The target is TEN1, a telomere length regulation and capping protein from Sordariomycetes.

Target sequence: MSRGPLPSQLCLLSDLPLRSPGEKVRFMGCVTSYSTHSAVLTLEHNFPKGSHVSALVDVQLLLGTIKSNETQIGEWVNVVGYVTPSPPGTRAKGTGEPRKAAIQALMLWSTGPIDLQRYESTFIIA

Starting minibinder sequence: SITVDEILDLIAEEMKHFSPASRNALRQPVAAILKGGKKGILTEEEVIVELKSLIKEYKALRKQ

Computed backbone of the complex, before any changes:
Amino acid sequence: MSRGPLPSQLCLLSDLPLRSPGEKVRFMGCVTSYSTHSAVLTLEHNFPKGSHVSALVDVQLLLGTIKSNETQIGEWVNVVGYVTPSPPGTRAKGTGEPRKAAIQALMLWSTGPIDLQRYESTFIIA
Amino acid sequence: SITVDEILDLIAEEMKHFSPASRNALRQPVAAILKGGKKGILTEEEVIVELKSLIKEYKALRKQ
């Protein structure tokens, strides 16, 4: 029977809009913006190419531990967190408009020097 | 039930069988999980669960 917490599920950032609130996920993304006012880190990972998804990552719980390089635009980071309800006005419509997924972060760490193509190859589906 | 120290010992033993790339890839998430526990963001059960999931993932990759 279920009794304890479930482990995070490794997934692509582009798959996050398909997940339900309450699911615990782990994904990697590139920082495209950071709002210190709202404590929201925006991450993107364009894979598969043309996916156009932004993860809106609430780092409120991490403010005492997050490192300055982990919020720099262009940095690749890993996140474990819960999928939360998307903000009002989030849409999956229209070419070129990013779909949004809202995440409550529990853990975040910098990927460091990583072979992005090797990471992506673990998700290739024939 | 397994403790955090016991799961860390298991991870150290399993890492002896990993490639250098896999060992390097494991260091940061292990550290992040432990930090989450020390800061109270994760319960001890959550720390153990995430560490178990992490090593299981990397053990599976080693067989490829």
């Amino acid at each position: 029977m279920s009794r304890g917490p479930l482990p995070s599920q490794l997934c692509l950032l582009s798959d996050l809009p398909l997940r339900s609130p309450g699911e615990k996920v782990r994904f990697m993304g590139c920082v495209t913006s950071y709002s210190t006012h709202s404590a929201v880190l925006t991450l993107e990972h364009n894979f598969p190419k043309g996916s156009h998804v932004s993860a809106l990552v609430d780092v409120q719980l991490l403010l005492g531990t997050i490192k300055s390089n982990e919020t720099q635009i262009g940095e690749w980071v890993n996140v474990v967190g819960y999928v939360t309800p998307s903000p009002p006005g989030t849409r999956a419509k229209g070419t070129g408009e990013p779909r949004k997924a809202a995440i409550q972060a529990l853990m975040l760490w910098s990927t460091g020097p990583i072979d992005l193509q090797r990471y992506e190859s673990t998700f290739i589906i024939a | 039930s397994i403790t955090v120290d016991e799961i860390l010992d298991l991870i150290a033993e399993e890492m002896k069988h990993f490639s250098p790339a896999s060992r390097n890839a494991l260091r940061q998430p292990v550290a992040a999980i432990l930090k989450g526990g020390k800061k109270g963001i994760l319960t001890e059960e959550e720390v153990i669960v995430e560490l178990k999931s992490l090593i299981k993932e990397y053990k599976a990759l080693r067989k490829q």

Every structure here is modeled, and every effect on binding is a prediction from those models, not a measurement.

## Candidate 1

Binder Ile33 rests against target Met107, and binder Glu57 forms a salt bridge with target Arg26. Is Ile33→Phe/Glu57→Leu a neutral change for binding? Yes, it is predicted to be neutral.

The phenylalanine reaches target Val80 and Trp109 as well as Met107, while the leucine trades the salt bridge for contact with target Tyr119. Extra hydrophobic packing may offset the lost charge pair. The starting design remains the template, the running best on which edits are made.

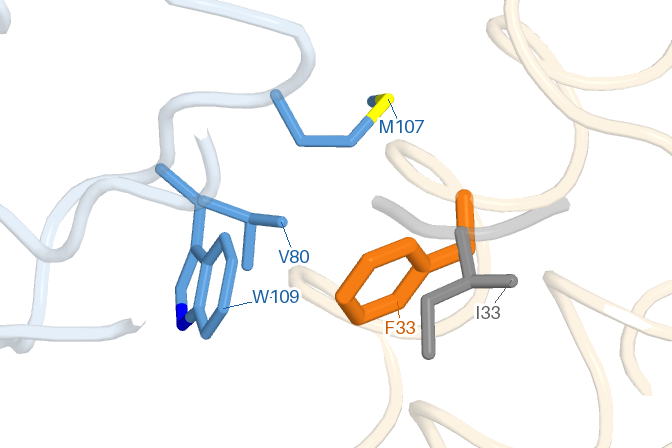
Ile33→Phe beside target Val80, Met107 and Trp109, with the old side chain gray, the new one orange and target residues blue. Here and below, any dashes link polar atoms that lie close in one sampled model; the text goes by what most predictions agree on, which may be fewer bonds.

## Candidate 2

In the binder's second helix, Ile33 touches target Met107 and Lys35 touches target Thr65. Would ordering Ile33→Arg/Lys35→Gly get us a better binder? No, the prediction is a worse one.

The model finds no reliable placement for it. Arginine puts a charge against a nonpolar patch and glycine can loosen a helix, so either edit could be responsible.

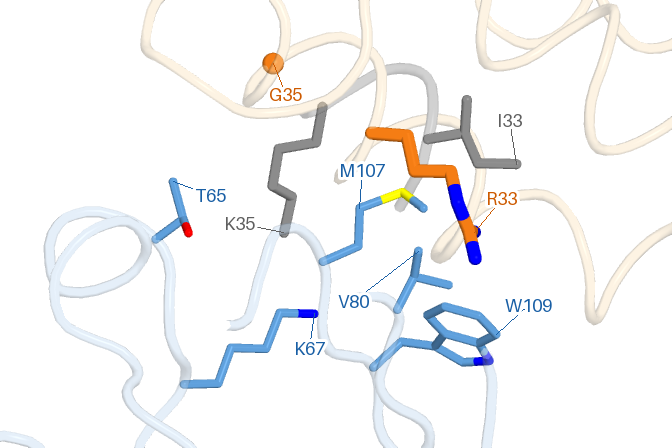
Ile33→Arg/Lys35→Gly laid onto the template's pose, near target Thr65, Met107 and Trp109.

## Candidate 3

Binder loop residues Ile41 and Leu42 both lean on target Leu106, and Leu42 also meets target Met107. Does Ile41→Ser/Leu42→Met help or hurt? It hurts predicted binding.

No dependable arrangement of the complex emerges. Small, polar serine may remove useful hydrophobic contact, though its effect can't be separated from the methionine's.

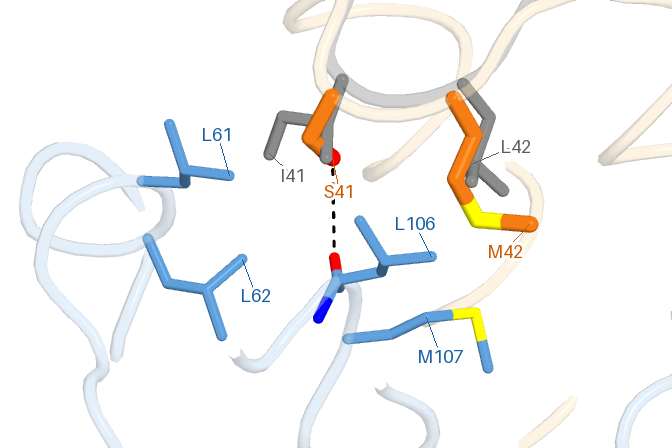
Ile41→Ser/Leu42→Met with target Leu61, Leu62, Leu106 and Met107.

## Candidate 4

In the binder's third helix, Val49 sits against target Pro5 and Pro7, while Leu54 has no consistent target partner. Does Val49→Trp/Leu54→Asp enhance binding? No, it is expected to reduce it.

The binder's position is too uncertain to read contacts from. Tryptophan may be too large for the proline surface, or aspartate may unsettle the binder's own fold.

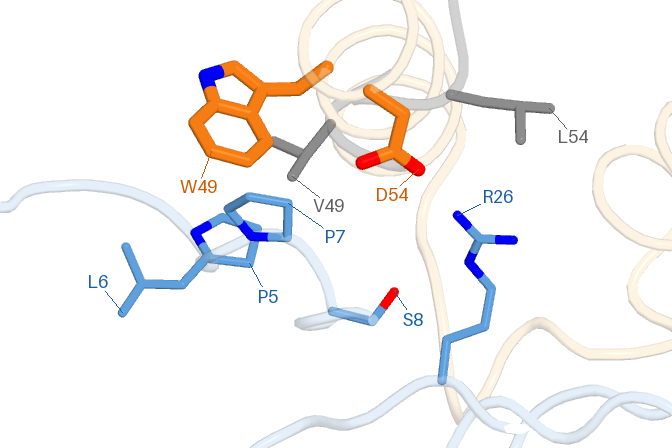
Val49→Trp/Leu54→Asp laid onto the template's pose, near target Pro5, Pro7 and Arg26.

## Candidate 5

Binder Leu42 and Glu50 both touch target Met107. The glutamate also hydrogen bonds to target Ser8 and pairs with target Lys24. If we swap in Leu42→Met/Glu50→Gly, does the binder hold on any differently? Yes, its modeled hold weakens.

It settles into no convincing pose. Glycine can't supply the glutamate's side-chain bonds, a plausible cause, but Leu42→Met has now appeared in two losing candidates and may contribute.

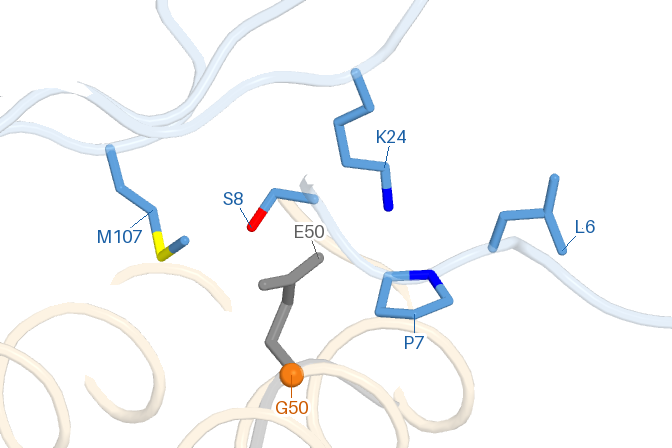
Glu50→Gly laid onto the template's pose, near target Ser8, Lys24 and Met107.

## Candidate 6

Three binder glutamates face the target: Glu46 at its Pro5, Glu50 at its Ser8, Lys24 and Met107, and Glu57 at its Arg26. Is Glu46→Arg/Glu50→Asn/Glu57→Gln neutral for binding? Yes, the prediction is about the same, and the template stays.

The binder adopts a different pose, however. Its Asn50 hydrogen bonds to the backbone of target Ile73, and the other two new residues only graze the target. A tie in another pose says little about what the glutamates contribute in the original one.

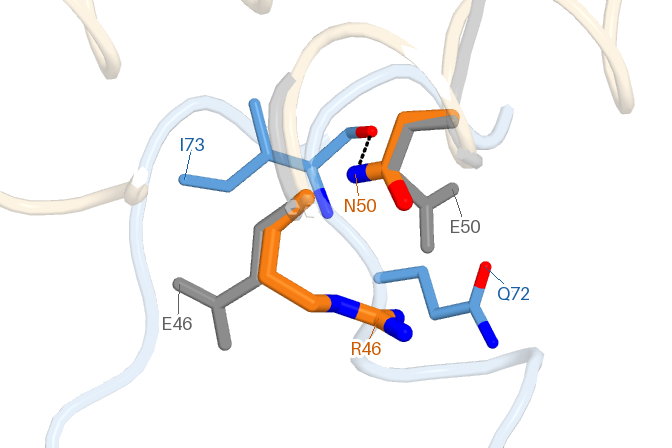
Glu46→Arg/Glu50→Asn near target Gln72 and Ile73, with the old binder laid onto the new pose.

## Candidate 7

In the binder's second helix, Asn24 makes no lasting target contact and Pro29 lies against target Trp109. Would ordering Asn24→Ile/Pro29→Gly give us a better binder? Yes, one predicted to be far better, and it becomes the template.

Binder Ile24 still lacks a steady partner, and Gly29 only brushes target Trp109. Elsewhere, binder Gln28, Glu50 and Ser53 gain contacts with target Ser110, Ser8 and Arg26, respectively, while binder Leu42 leaves target Leu106. Removing a proline may relax the helix and improve the overall fit, but neither edit is tested alone.

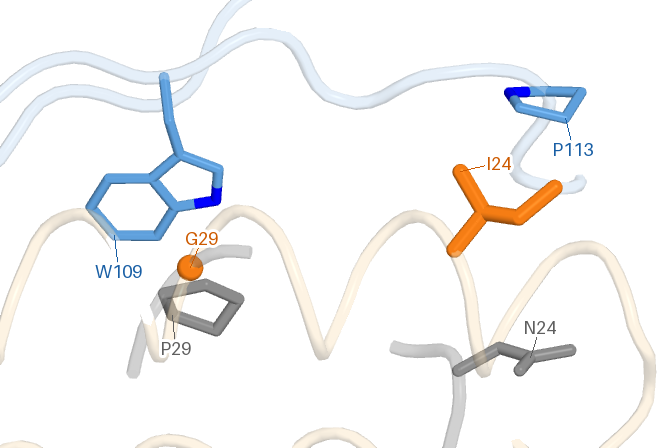
Asn24→Ile/Pro29→Gly with target Trp109 and Pro113.

## Candidate 8

Binder Arg62 just skims target Arg118. Does Arg62→Glu help or hurt? Neither, by prediction, so the edit isn't kept.

The glutamate forms a salt bridge with target Arg118, while binder Gln28 loses its packing against target Ser110. Pairing opposite charges looks attractive, but the cost of displacing their water may cancel the gain.

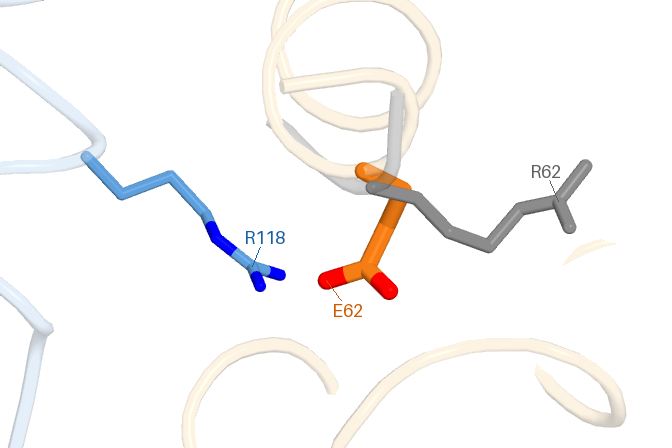
Arg62→Glu beside target Arg118.

## Candidate 9

Binder Ser53 nestles against target Pro7 and hydrogen bonds to target Arg26 through both backbone and side chain. Does Ser53→Asp enhance binding? No, it sharply reduces predicted binding.

The aspartate hardly engages either residue, and the hydrogen bonds disappear. Despite the positive charge nearby, this spot seems to suit a small hydroxyl better than a larger carboxylate.

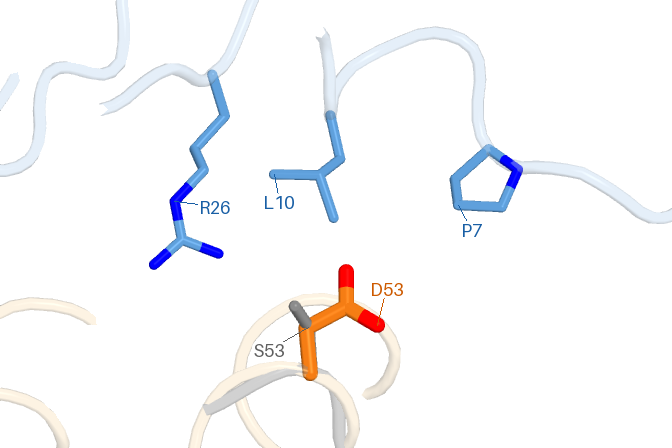
Ser53→Asp near target Pro7, Leu10 and Arg26, with the old binder laid onto the new pose.

## Candidate 10

Binder Ala25 lightly touches target Trp109, Thr111 and Ile114. If we swap in Ala25→Ile, does the binder's grip change? Yes, it is predicted to be far weaker.

The isoleucine presses against target Thr111, but binder Gln28 and Ser53 lose their packing against target Ser110 and Pro7, respectively. A bulky, branched side chain may prop the two surfaces apart.

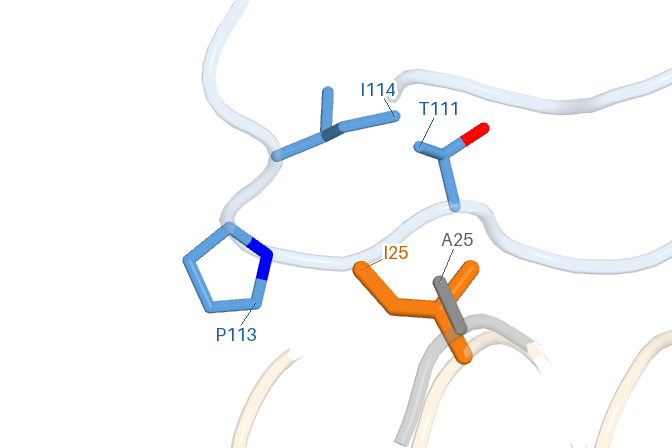
Ala25→Ile with target Thr111, Pro113 and Ile114.

## Candidate 11

Binder Glu50 lies against target Pro7 and Ser8, hydrogen bonds to that serine's backbone and side chain, and pairs with target Lys24. Is Glu50→Val a neutral change? No, it is computed to be detrimental.

Valine still touches target Ser8 but makes none of those polar bonds. The pose shifts, and target Lys24 bonds to the backbone of binder Ile41 instead. The glutamate probably helps hold the template's pose in register.

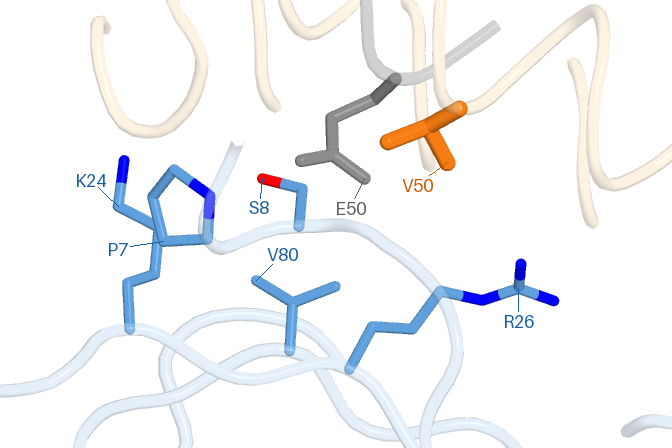
Glu50→Val with target Pro7, Ser8, Lys24, Arg26 and Val80.

## Candidate 12

Binder Ala25 sits at the edge of contact with target Trp109, Thr111 and Ile114. Would ordering Ala25→Ser improve on the binder we have? Yes, the prediction is a better binder, and this is the new template.

The serine hydrogen bonds to the backbone of target Thr111. It likely succeeds where isoleucine doesn't by adding a bond with very little bulk. Meanwhile, target Lys24 switches its salt bridge from binder Glu50 to Glu46.

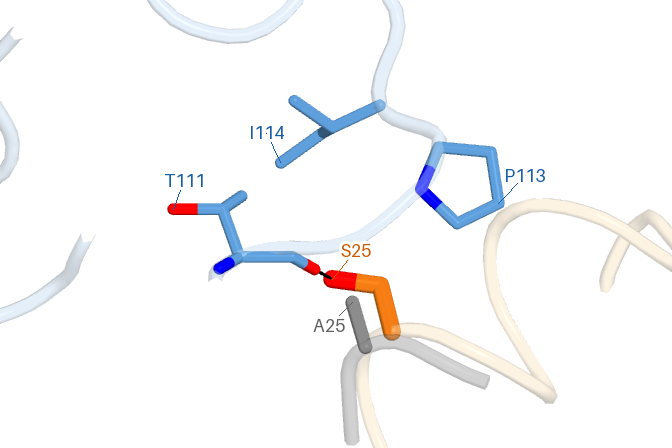
Ala25→Ser with target Thr111, Pro113 and Ile114.

## Candidate 13

Binder Gly36 makes only glancing contact with target Met107. Does Gly36→Ala help or hurt? It hurts, according to the model.

Binder Ala36 and Ile33 now both meet target Met107, but binder Ser53 slips off target Pro7, and target Lys24 returns to binder Glu50. Even one added methyl group may nudge the binder out of its best fit.

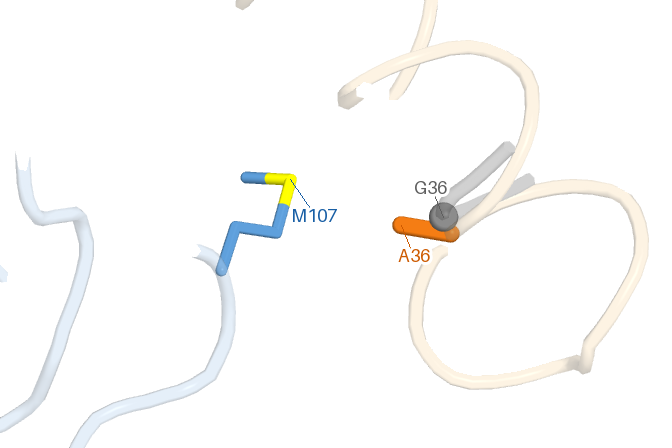
Gly36→Ala beside target Met107.

## Candidate 14

Binder Gly29 grazes target Trp109, binder Ala32 rests on it, and binder Glu50 engages target Pro7 and Ser8. Does Gly29→Lys/Ala32→Arg/Glu50→Leu enhance binding? No, computed binding falls steeply.

In a different pose, the lysine lies along target Ser110 to Gly112, the arginine pairs with target Glu70, and the leucine meets target Arg26 and Trp109. Added bulk and the lost hydrogen bonds to target Ser8 may together undo the earlier fit.

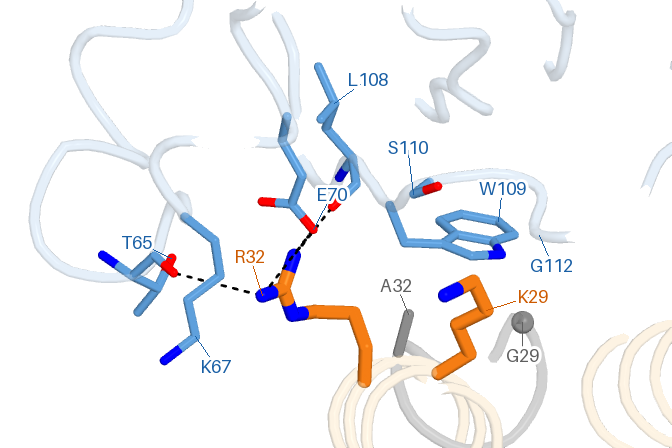
Gly29→Lys/Ala32→Arg with target Glu70, Leu108, Trp109, Ser110 and Gly112.

## Candidate 15

Binder Gln28 hydrogen bonds to the backbone of target Ser110. Binder Val49 touches target Pro5 and Pro7, and binder Leu61 touches target Ile114, Arg118 and Tyr119. If we swap in Gln28→Leu/Val49→Ala/Leu61→Ile, does the binder hold on differently? Yes, it is predicted to hold better, and all three edits enter the template.

The new leucine only skims target Trp109 to Gly112, the alanine keeps target Pro7, and the isoleucine keeps target Arg118 and Tyr119. The backbone of binder Arg62 gains a hydrogen bond to target Arg118 as binder Gln64 loses one. These contacts don't explain the improvement, and no single edit can claim it.

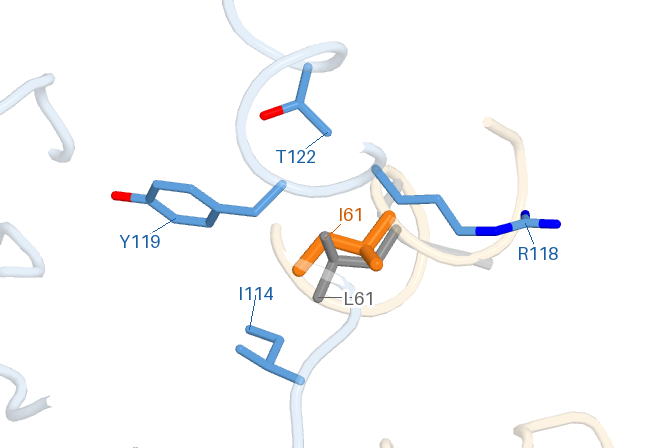
Leu61→Ile with target Ile114, Arg118, Tyr119 and Thr122.

## Candidate 16

Binder Glu45 lies against target Pro5. Is Glu45→Asp neutral as far as binding goes? Yes, predicted binding is about the same, and the template stays.

Aspartate keeps both the charge and the contact, suggesting that a slightly shorter side chain serves equally well.

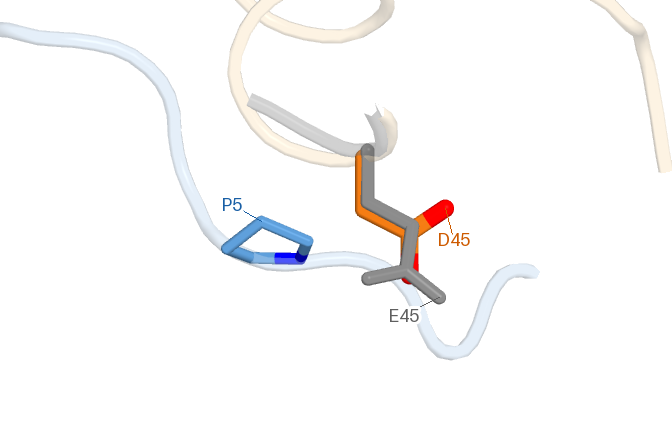
Glu45→Asp beside target Pro5.

## The best design

Candidate 15 is the overall best, predicted to bind far better than the start. It carries Asn24→Ile/Ala25→Ser/Gln28→Leu/Pro29→Gly/Val49→Ala/Leu61→Ile.

Final sequence: SITVDEILDLIAEEMKHFSPASRISLRLGVAAILKGGKKGILTEEEVIAELKSLIKEYKAIRKQ

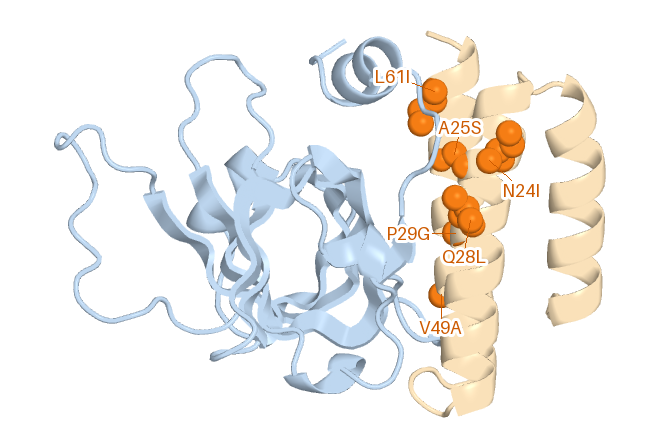
The whole final complex, with the target pale blue, the binder pale orange and side chains that differ from the start as orange spheres.

## What TEN1 wants from a binder

Along the binder's second helix, the predictions favor small side chains facing the target: Ser25 bonding to the backbone of target Thr111, Ala32 against target Trp109, and Gly36 near target Met107. Ile24 and Gly29 are favored as a pair, with the isoleucine reaching target Pro113 in the final model. Leu28, Ala49 and Ile61 are likewise supported only as a group.

On the third helix, they favor well-placed polar groups: binder Glu50 bonding to target Ser8, and binder Ser53 and Glu57 engaging target Arg26. Nonpolar contacts flank these, with binder Leu42 on target Met107, Ala49 on target Pro7, and Ile61 on target Arg118 and Tyr119. Binder positions 45 and 62 tolerate the acidic replacements tried.

The predictions argue against branched bulk at binder position 25, even alanine at 36, valine at 50 and aspartate at 53. On this surface, they favor a close fit and preserved hydrogen bonds over simply adding bulk or charge pairs.